Nanobody edits against a two-component system response regulator

The target is a two-component system response regulator from a Thermoplasmatota archaeon.

Target sequence: MKKIIAVDDELDLLFTIKKVIEYSNDDYKVTTIDSGKKLFQQLKKETPDLILLDIMMPVENGWEIHKKIKSTPEWSRIPIIFISSVVDDTSKRTAREMGDDYLEKPFTFDDLNTKIKNVLNKIK

Starting nanobody, numbered sequentially along the chain: EVQLVESGGGLVQAGGSLRLSCAASGSLSSISIAGWYRQAPGKQRVVVASILKSGEAYYSNSVKGRFTISRDNAKNTVYLQMNSLKPEDTAVYYCWLRTTSGEAYWGQGTQVTVSS

A model of the two together, with the target as the first chain:
């Protein structure tokens, strides 16, 4: 069973993401989280195989969250896919240089599932 | 108890159009998110469209540009406009929604059959 955490302040989008991913593969389990604080609480309990991380969130944006994860040795190897409504060439280049992946909103369900499959297959 | 009732399905020739409706019976709090999924015989369920509280819509690649999801919050009704239909769109189509109070509902499904 592959454990995926989806982090976004849009609860409706989290519900959609969970349905799309879990319908695509019975071996995937999605935990939905709507804040950085709740994410770090969850990471202390259990390490996921993948994090889907929204960039534009109130209080603590996705770049700040990503920095904390990568600077923490026990979490630094967790693969991250950024999700963003606002993507320019500079942001895409920055994500690529950091070795992470990205997905632009609005995304198609197939693109979401393909990104996840590619990342999870590379880990094994 | 609240039930979702789909309508608007049927038989249509390839290239044709159908408009699916999904109406909630009973009393609901406001719709937060709604969507459609389909299941063809012997195949897995596939989410085809979703619409968020904001009005932002999401689609599968197979229907993007041909299908449009919409809703009328005053009527607690969700729609799926299906244009340029293809035989591979043949399936039972189910609507689903989640309310602002967090309750989720799904319908009984409506058959769409696209003949070549």
């Amino acid at each position: 069973m592959k454990k995926i955490i989806a982090v976004d302040d849009e609860l409706d989008l989290l519900f959609t993401i969970k349905k799309v991913i879990e319908y695509s593969n019975d071996d995937y389990k999605v935990t939905t989280i709507d804040s950085g604080k709740k994410l770090f609480q969850q990471l202390k309990k259990e390490t996921p195989d993948l994090i889907l991380l929204d960039i534009m969130m109130p209080v603590e944006n996705g770049w700040e969250i990503h920095k904390k994860i990568k600077s923490t040795p026990e979490w630094s190897r967790i693969p991250i896919i950024f999700i963003s409504s606002v993507v320019d060439d500079t942001s895409k280049r920055t994500a690529r240089e950091m070795g992470d992946d990205y997905l632009e909103k609005p995304f198609t369900f197939d693109d979401l599932n393909t990104k996840i499959k590619n990342v999870l297959n590379k880990i094994k | 108890e609240v039930q979702l009732v789909e309508s608007g399905g049927g038989l249509v020739q390839a290239g044709g159009s159908l408009r699916l409706s999904c109406a909630a019976s009973g009393s609901l709090s406001s719709i937060s998110i709604a969507g459609w999924y389909r299941q063809a015989p012997g195949k897995q369920r596939v989410v085809v469209a979703s619409i968020l509280k904001s009005g932002e819509a999401y689609y599968s690649n197979s229907v993007k540009g041909r299908f449009t999801i919409s809703r009328d919050n005053a009527k607690n009704t969700v729609y799926l406009q299906m244009n340029s239909l293809k035989p591979e769109d043949t399936a039972v189509y189910y609507c689903w929604l989640r309310t602002t109070s967090g309750e989720a509902y799904w319908g009984q499904g409506t058959q769409v059959t696209v003949s070549s």

Nothing here is measured: every structure and every effect on binding is a computed prediction.

1. Would Tyr59→Val likely compromise the binder's hold on the target? Yes, the predicted hold weakens. In the parent, meaning the best design so far, this CDR2 residue forms a backbone-to-backbone hydrogen bond with target Phe109. Valine has the same backbone groups, yet the mutant cannot be placed reliably on the target, so contacts cannot explain the loss. The starting design remains the parent.

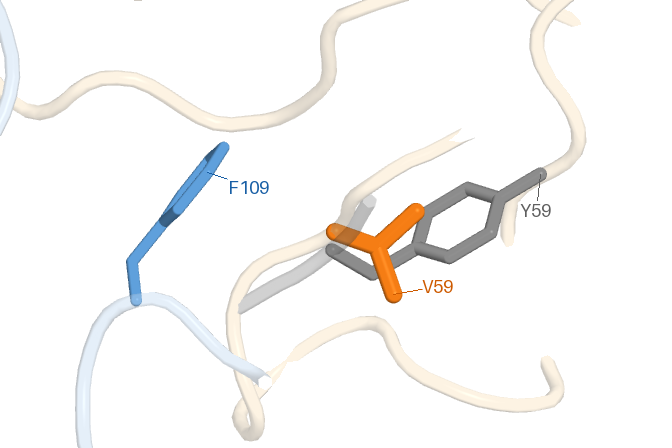
Tyr59→Val near target Phe109, with the old side chain in gray, the new one in orange and the target in blue. These views use one predicted model apiece and draw its polar contacts as dashes; the text follows the consensus of the predictions, so the two can differ.

2. Is Tyr58→Leu predicted to improve binding, or to be a liability? Neither; it comes out about neutral and is not kept. The CDR2 tyrosine lies against target Leu13, Pro106, Phe107 and Phe109, whereas leucine reaches only Phe109. A nonpolar side chain suits this hydrophobic patch, but it is unclear why the lost packing costs so little.

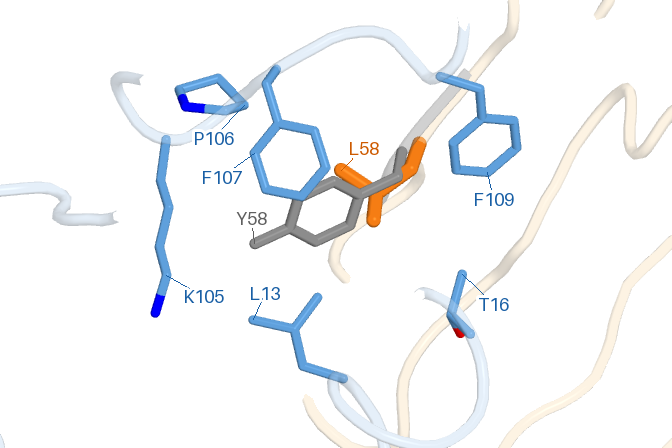
Tyr58→Leu with target Leu13, Pro106, Phe107 and Phe109.

3. Is Ile33→Arg + Tyr59→Trp expected to raise affinity? No, predicted affinity falls. The parent's Ile33, in CDR1, rests against target Asp12 and Phe15, and its Tyr59 bonds to the backbone of target Phe109. With both side chains enlarged, no dependable binding pose emerges, and this pair alone cannot show which edit is responsible.

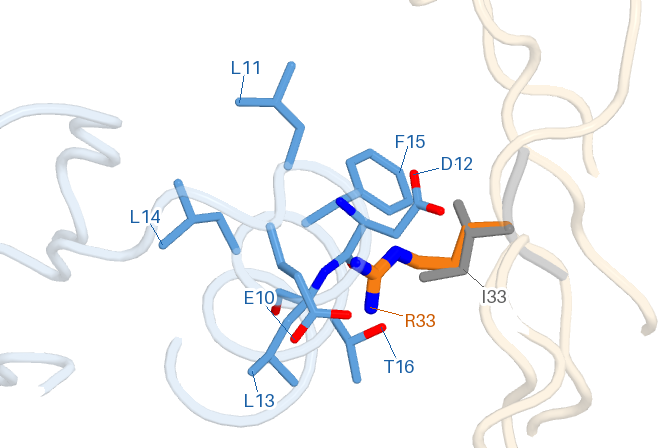
Ile33→Arg, laid onto the parent's pose, near target Asp12, Phe15 and Thr16.

4. Would Ser50→Gln + Tyr59→Thr likely loosen the binder's grip? Yes, it would probably loosen. The parent hydrogen-bonds to target Thr16 through Ser50 and to target Phe109 through the backbone of Tyr59; the mutant's placement is uncertain. Glutamine may be too long for the serine's space, but every mutant that replaces Tyr59 also fares worse, so either edit could be the cause.

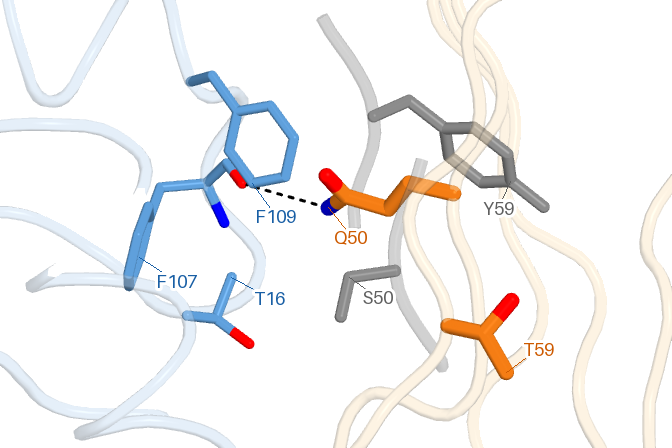
Ser50→Gln + Tyr59→Thr with target Thr16, Phe107 and Phe109.

5. Does Ile33→Arg alone improve modelled binding, or is it a liability? It is a predicted liability, even with the binder's Tyr59 intact. Isoleucine fits against target Asp12 and Phe15, while arginine leaves the complex without a trustworthy arrangement. A positive charge beside an aspartate looks attractive, but this spot probably needs a compact, nonpolar side chain.

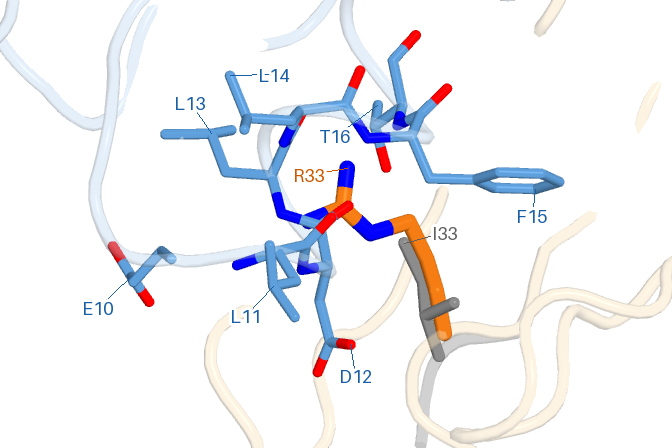
Ile33→Arg on its own, overlaid on the parent's pose beside target Asp12, Leu13 and Phe15.

6. Is Leu52→Gln + Glu56→Lys a predicted gain in affinity? No, computed affinity drops. In the parent, Leu52 touches target Asp12 and Leu13, and Glu56 sits near the similarly negative target Glu10. Lysine could in principle relieve that repulsion, while glutamine makes a packing residue polar. The mutant has no reliable pose, and the two effects cannot be separated.

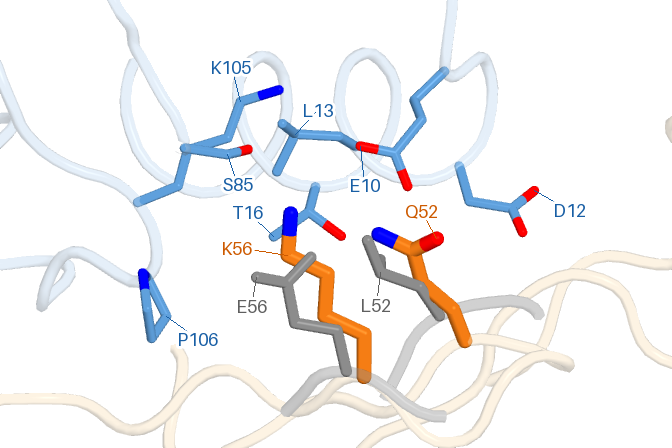
Leu52→Gln + Glu56→Lys, laid onto the parent's pose, with target Glu10, Asp12 and Leu13.

7. Would Glu56→Asn + Tyr58→Arg likely compromise the hold? Yes, it likely would, and how the mutant sits on the target is unresolved. Asparagine removes the negative charge near target Glu10, while arginine replaces the ring that covers target Leu13, Pro106, Phe107 and Phe109. Putting a charge on that hydrophobic patch is a plausible cost, though neither edit is tested alone.

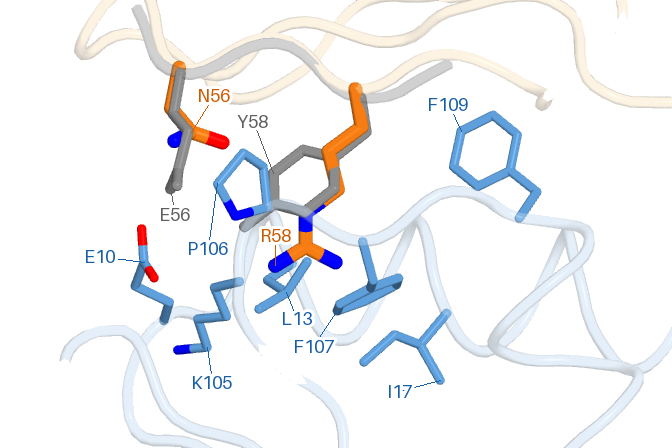
Glu56→Asn + Tyr58→Arg, overlaid on the parent's pose, with target Glu10, Leu13, Pro106, Phe107 and Phe109.

8. Should Lys53→Arg be expected to help binding, or to hurt it? Neither; the prediction is about the same, and the starting design is still the parent. Both versions of this CDR2 residue hydrogen-bond to target Asp12 through their backbone, which may be why exchanging the basic side chain matters little here.

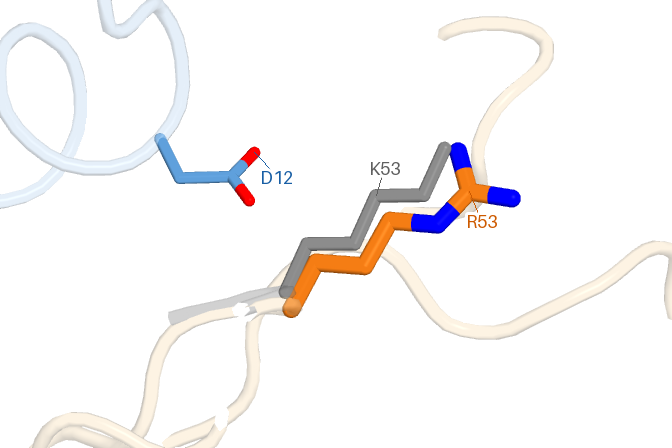
Lys53→Arg beside target Asp12.

9. Is Ala104→Glu predicted to be a gain-of-affinity substitution? Yes, computed affinity improves, and this mutant becomes the parent. The CDR3 alanine only grazes target Phe15, whereas glutamate is long enough to lie against the ring. Its negative charge may also suit the nearby target Lys19, although no salt bridge appears in this structure.

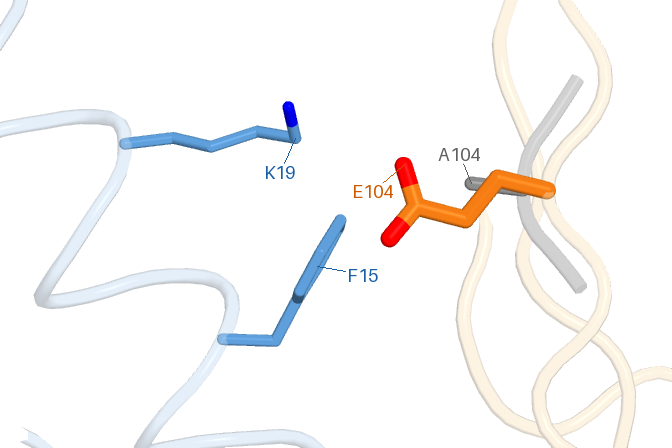
Ala104→Glu with target Phe15 and Lys19.

10. Would Glu104→Val likely weaken the hold on the target? Yes, the modelled hold weakens, so Glu104 stays. Valine still touches target Phe15, so that contact alone does not account for glutamate's advantage. The difference may lie in glutamate's charge or its flexible reach.

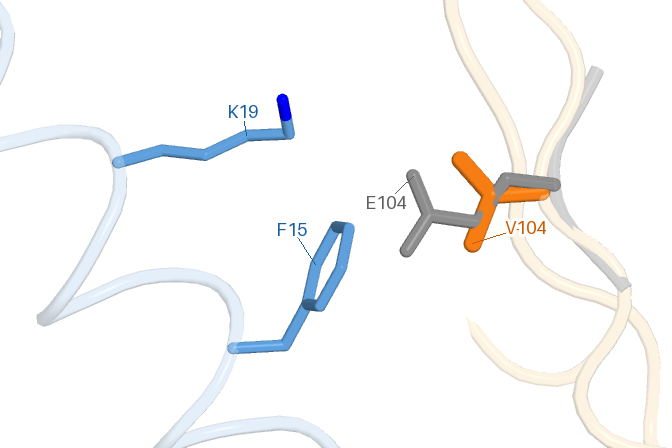
Glu104→Val with target Phe15 and Lys19.

11. Does Tyr58→Phe improve predicted binding, or is it a liability? It is modelled as a liability. The ring keeps target Leu13, Phe107 and Phe109 but loses Pro106, while the binder's Ile33 picks up a contact with target Phe15 that the current parent lacks. The hydroxyl may help seat the ring. Lost packing cannot be the whole explanation, since leucine gives up more without penalty in the starting design.

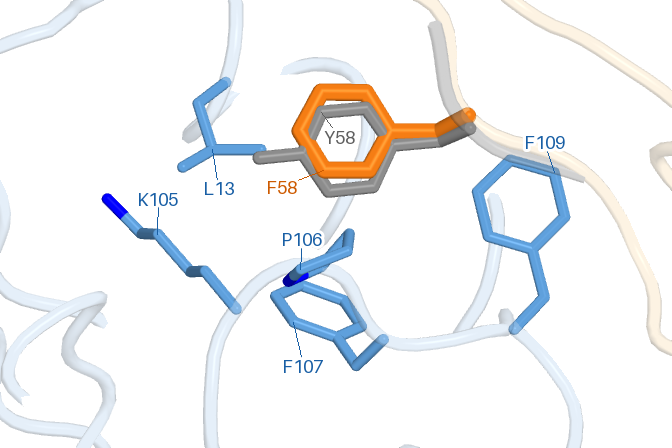
Tyr58→Phe among target Leu13, Pro106, Phe107 and Phe109.

12. Is Tyr58→His expected to be a gain-of-affinity edit? No, it reduces predicted affinity. Histidine retains contact with target Pro106 and Phe109 and hydrogen-bonds to the backbone of target Phe107, but gives up tyrosine's packing against Leu13 and Phe107. The binder's Ile33 also gains a contact with target Thr16. These additions apparently do not compensate for a smaller, more polar ring on a hydrophobic surface.

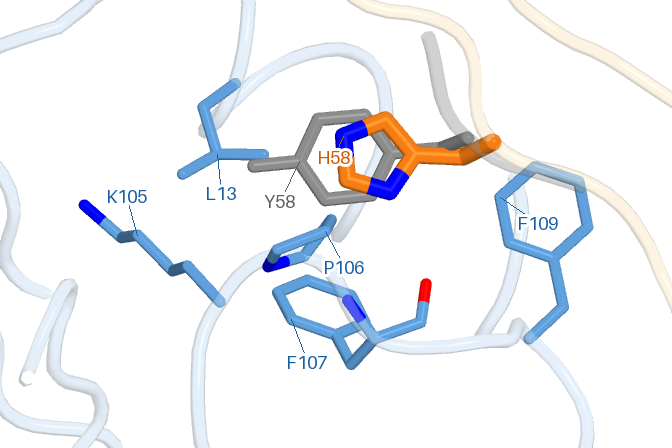
Tyr58→His among target Leu13, Pro106, Phe107 and Phe109.

13. Would Ile33→Val + Lys53→Arg likely compromise the hold? Unlikely; it would probably tighten a great deal, and both edits join Glu104 in the new parent. Valine touches target Asp12 and Phe15, where the outgoing parent's isoleucine meets only Asp12. Arginine keeps the backbone hydrogen bond to target Asp12 and adds a salt bridge, and the binder's Ser50 now nestles against target Thr16. The smaller valine may let this target helix settle closer. Arginine alone is neutral in mutant 8, but that has a different parent and valine is never tested alone, so the credit belongs to the pair.

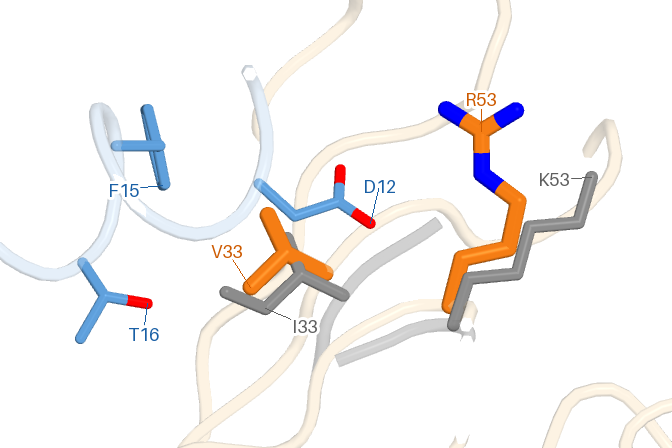
Ile33→Val + Lys53→Arg with target Asp12, Phe15 and Thr16.

14. Is Ser32→Glu + Leu52→His predicted to improve binding, or to be a liability? It is a severe liability in the prediction. Serine's hydrogen bond to target Asp12 gives way to mere contact between acidic residues. Histidine keeps leucine's contacts with target Asp12 and Leu13 and hydrogen-bonds to target Thr16, but the binder shifts: its Ser50 loses the bond to Thr16, and its Glu56 is no longer near target Glu10. Charge repulsion and crowding could both contribute.

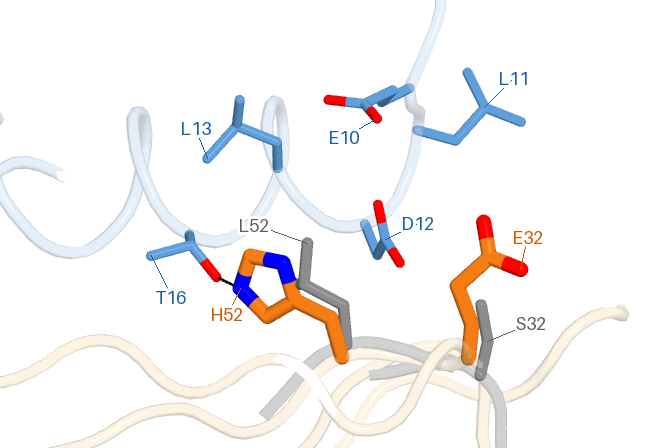
Ser32→Glu + Leu52→His with target Glu10, Asp12, Leu13 and Thr16.

15. Is Ala57→Thr a predicted gain in affinity? No, computed affinity is essentially unchanged, and the parent keeps alanine. That CDR2 residue has no consistent contact with the target, and threonine merely brushes target Pro106, probably too lightly to matter.

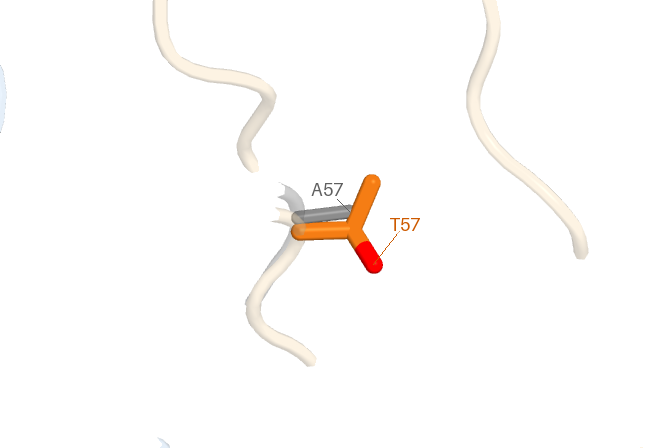
Ala57→Thr, with no target residue close enough to be drawn.

16. Would Thr100→Val likely loosen the binder's grip? Unlikely; the grip probably stays the same, and the edit is dropped. Neither residue at this CDR3 position engages the target steadily, so trading a hydroxyl for a methyl group presumably leaves the interface as it is.

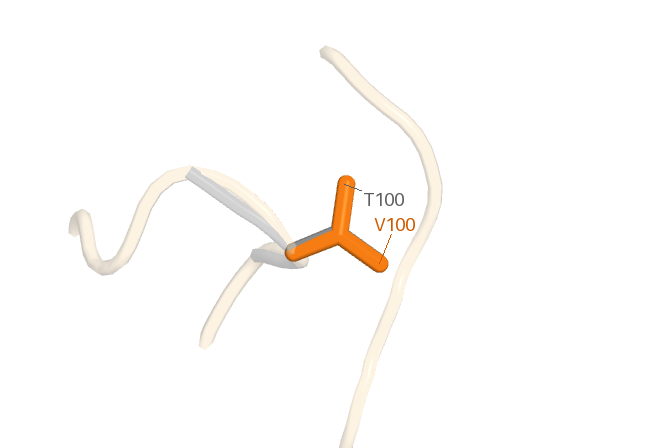
Thr100→Val, with no target residue near enough to show.

17. Does Arg53→Asn + Glu56→Ala improve modelled binding, or harm it? Neither; it is predicted to be neutral, and the parent stands. Asparagine preserves the backbone hydrogen bond to target Asp12 but loses the salt bridge. Alanine removes the like charge near target Glu10 and makes no lasting contact. A lost attraction and a relieved repulsion may cancel, or both may be minor.

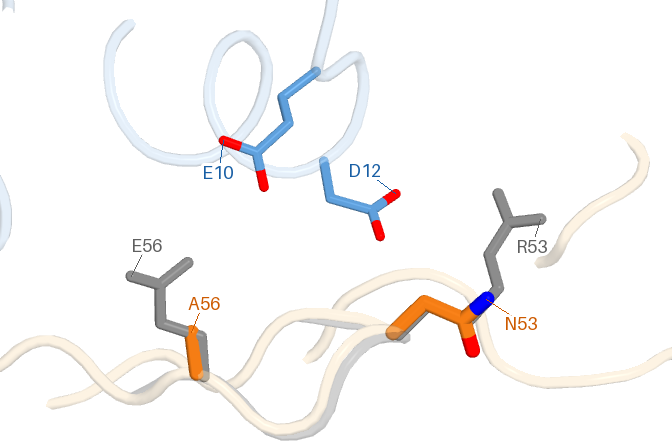
Arg53→Asn + Glu56→Ala with target Glu10 and Asp12.

18. Is Val33→Ile + Leu52→Ile expected to raise affinity? No, predicted affinity falls. Position 33 still touches target Asp12 and Phe15, while position 52 keeps Asp12 but exchanges target Leu13 for Glu10. The binder's Ser50 loses its packing against target Thr16, and its Glu104 gains a salt bridge to target Lys19. A poorer fit along the helix may outweigh that bridge, though neither edit can be singled out.

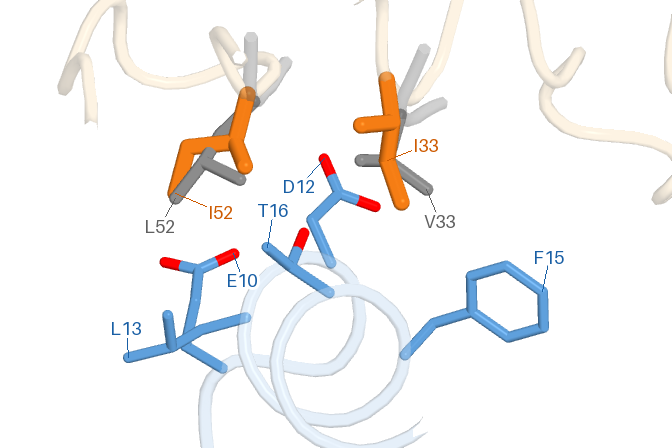
Val33→Ile + Leu52→Ile with target Glu10, Asp12, Leu13, Phe15 and Thr16.

19. Would Glu104→Trp likely compromise the hold? Yes, the predicted hold is weaker. Tryptophan touches target Lys19 as well as Phe15, but the binder's Trp96 loses its own contact with Phe15. The bulky ring seems to compete with an existing partner, and it also removes a charge that may be useful.

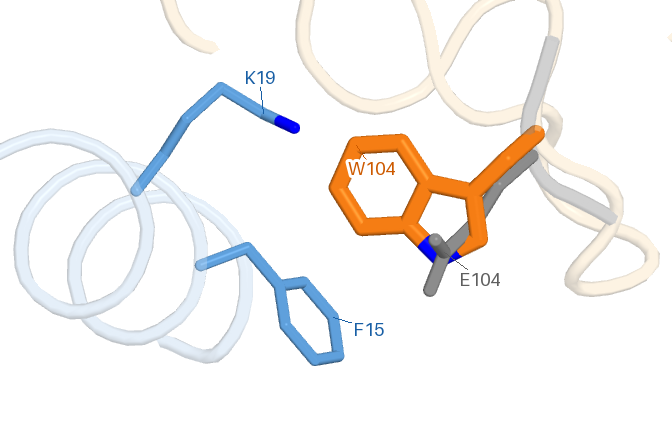
Glu104→Trp with target Phe15 and Lys19.

The best design overall is mutant 13, which carries Ile33→Val + Lys53→Arg + Ala104→Glu. It is predicted to bind far better than the starting nanobody, and its interface is modelled with confidence.

Final sequence: EVQLVESGGGLVQAGGSLRLSCAASGSLSSISVAGWYRQAPGKQRVVVASILRSGEAYYSNSVKGRFTISRDNAKNTVYLQMNSLKPEDTAVYYCWLRTTSGEEYWGQGTQVTVSS

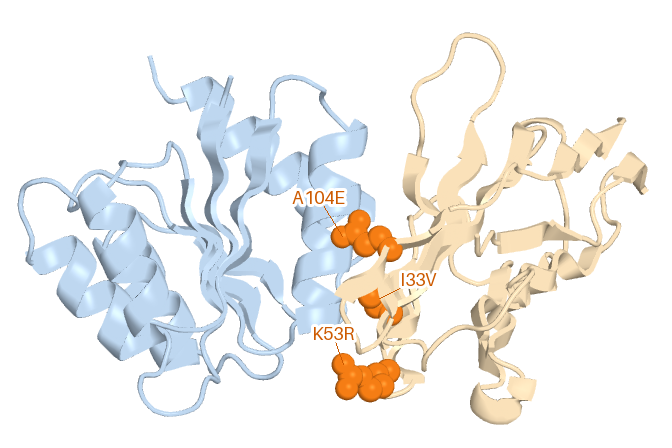
The whole final complex, with the target in pale blue, the binder in pale orange and the side chains changed by Ile33→Val + Lys53→Arg + Ala104→Glu as orange spheres.

Along the target helix bearing Asp12, Leu13, Phe15 and Thr16, the predictions favor a close fit. The binder supplies small hydrogen-bonding serines at 32 and 50, leucine at 52, and compact valine at 33 paired with arginine at 53. Its Trp96, Arg98 and Glu104 gather around target Phe15, and glutamate at 104 is preferred over alanine, valine or tryptophan.

On the target's hydrophobic patch of Leu13, Pro106, Phe107 and Phe109, the predictions favor tyrosine at binder position 58, with leucine tolerated in the starting design. They also favor keeping Tyr59 beside it. Framework residues, left unedited here, complete the interface: the binder's Tyr37, Arg45 and Val47 meet target Tyr23, and its Asn61 hydrogen-bonds to target Thr108 and Asp110.

In the binder, the predictions argue against arginine at 33, phenylalanine or histidine at 58, valine at 59 and a bulky ring at 104. Less certainly, since the evidence comes from paired edits, they also discourage an acidic residue at 32, a longer side chain at 50, a charge at 58 and replacing Leu52.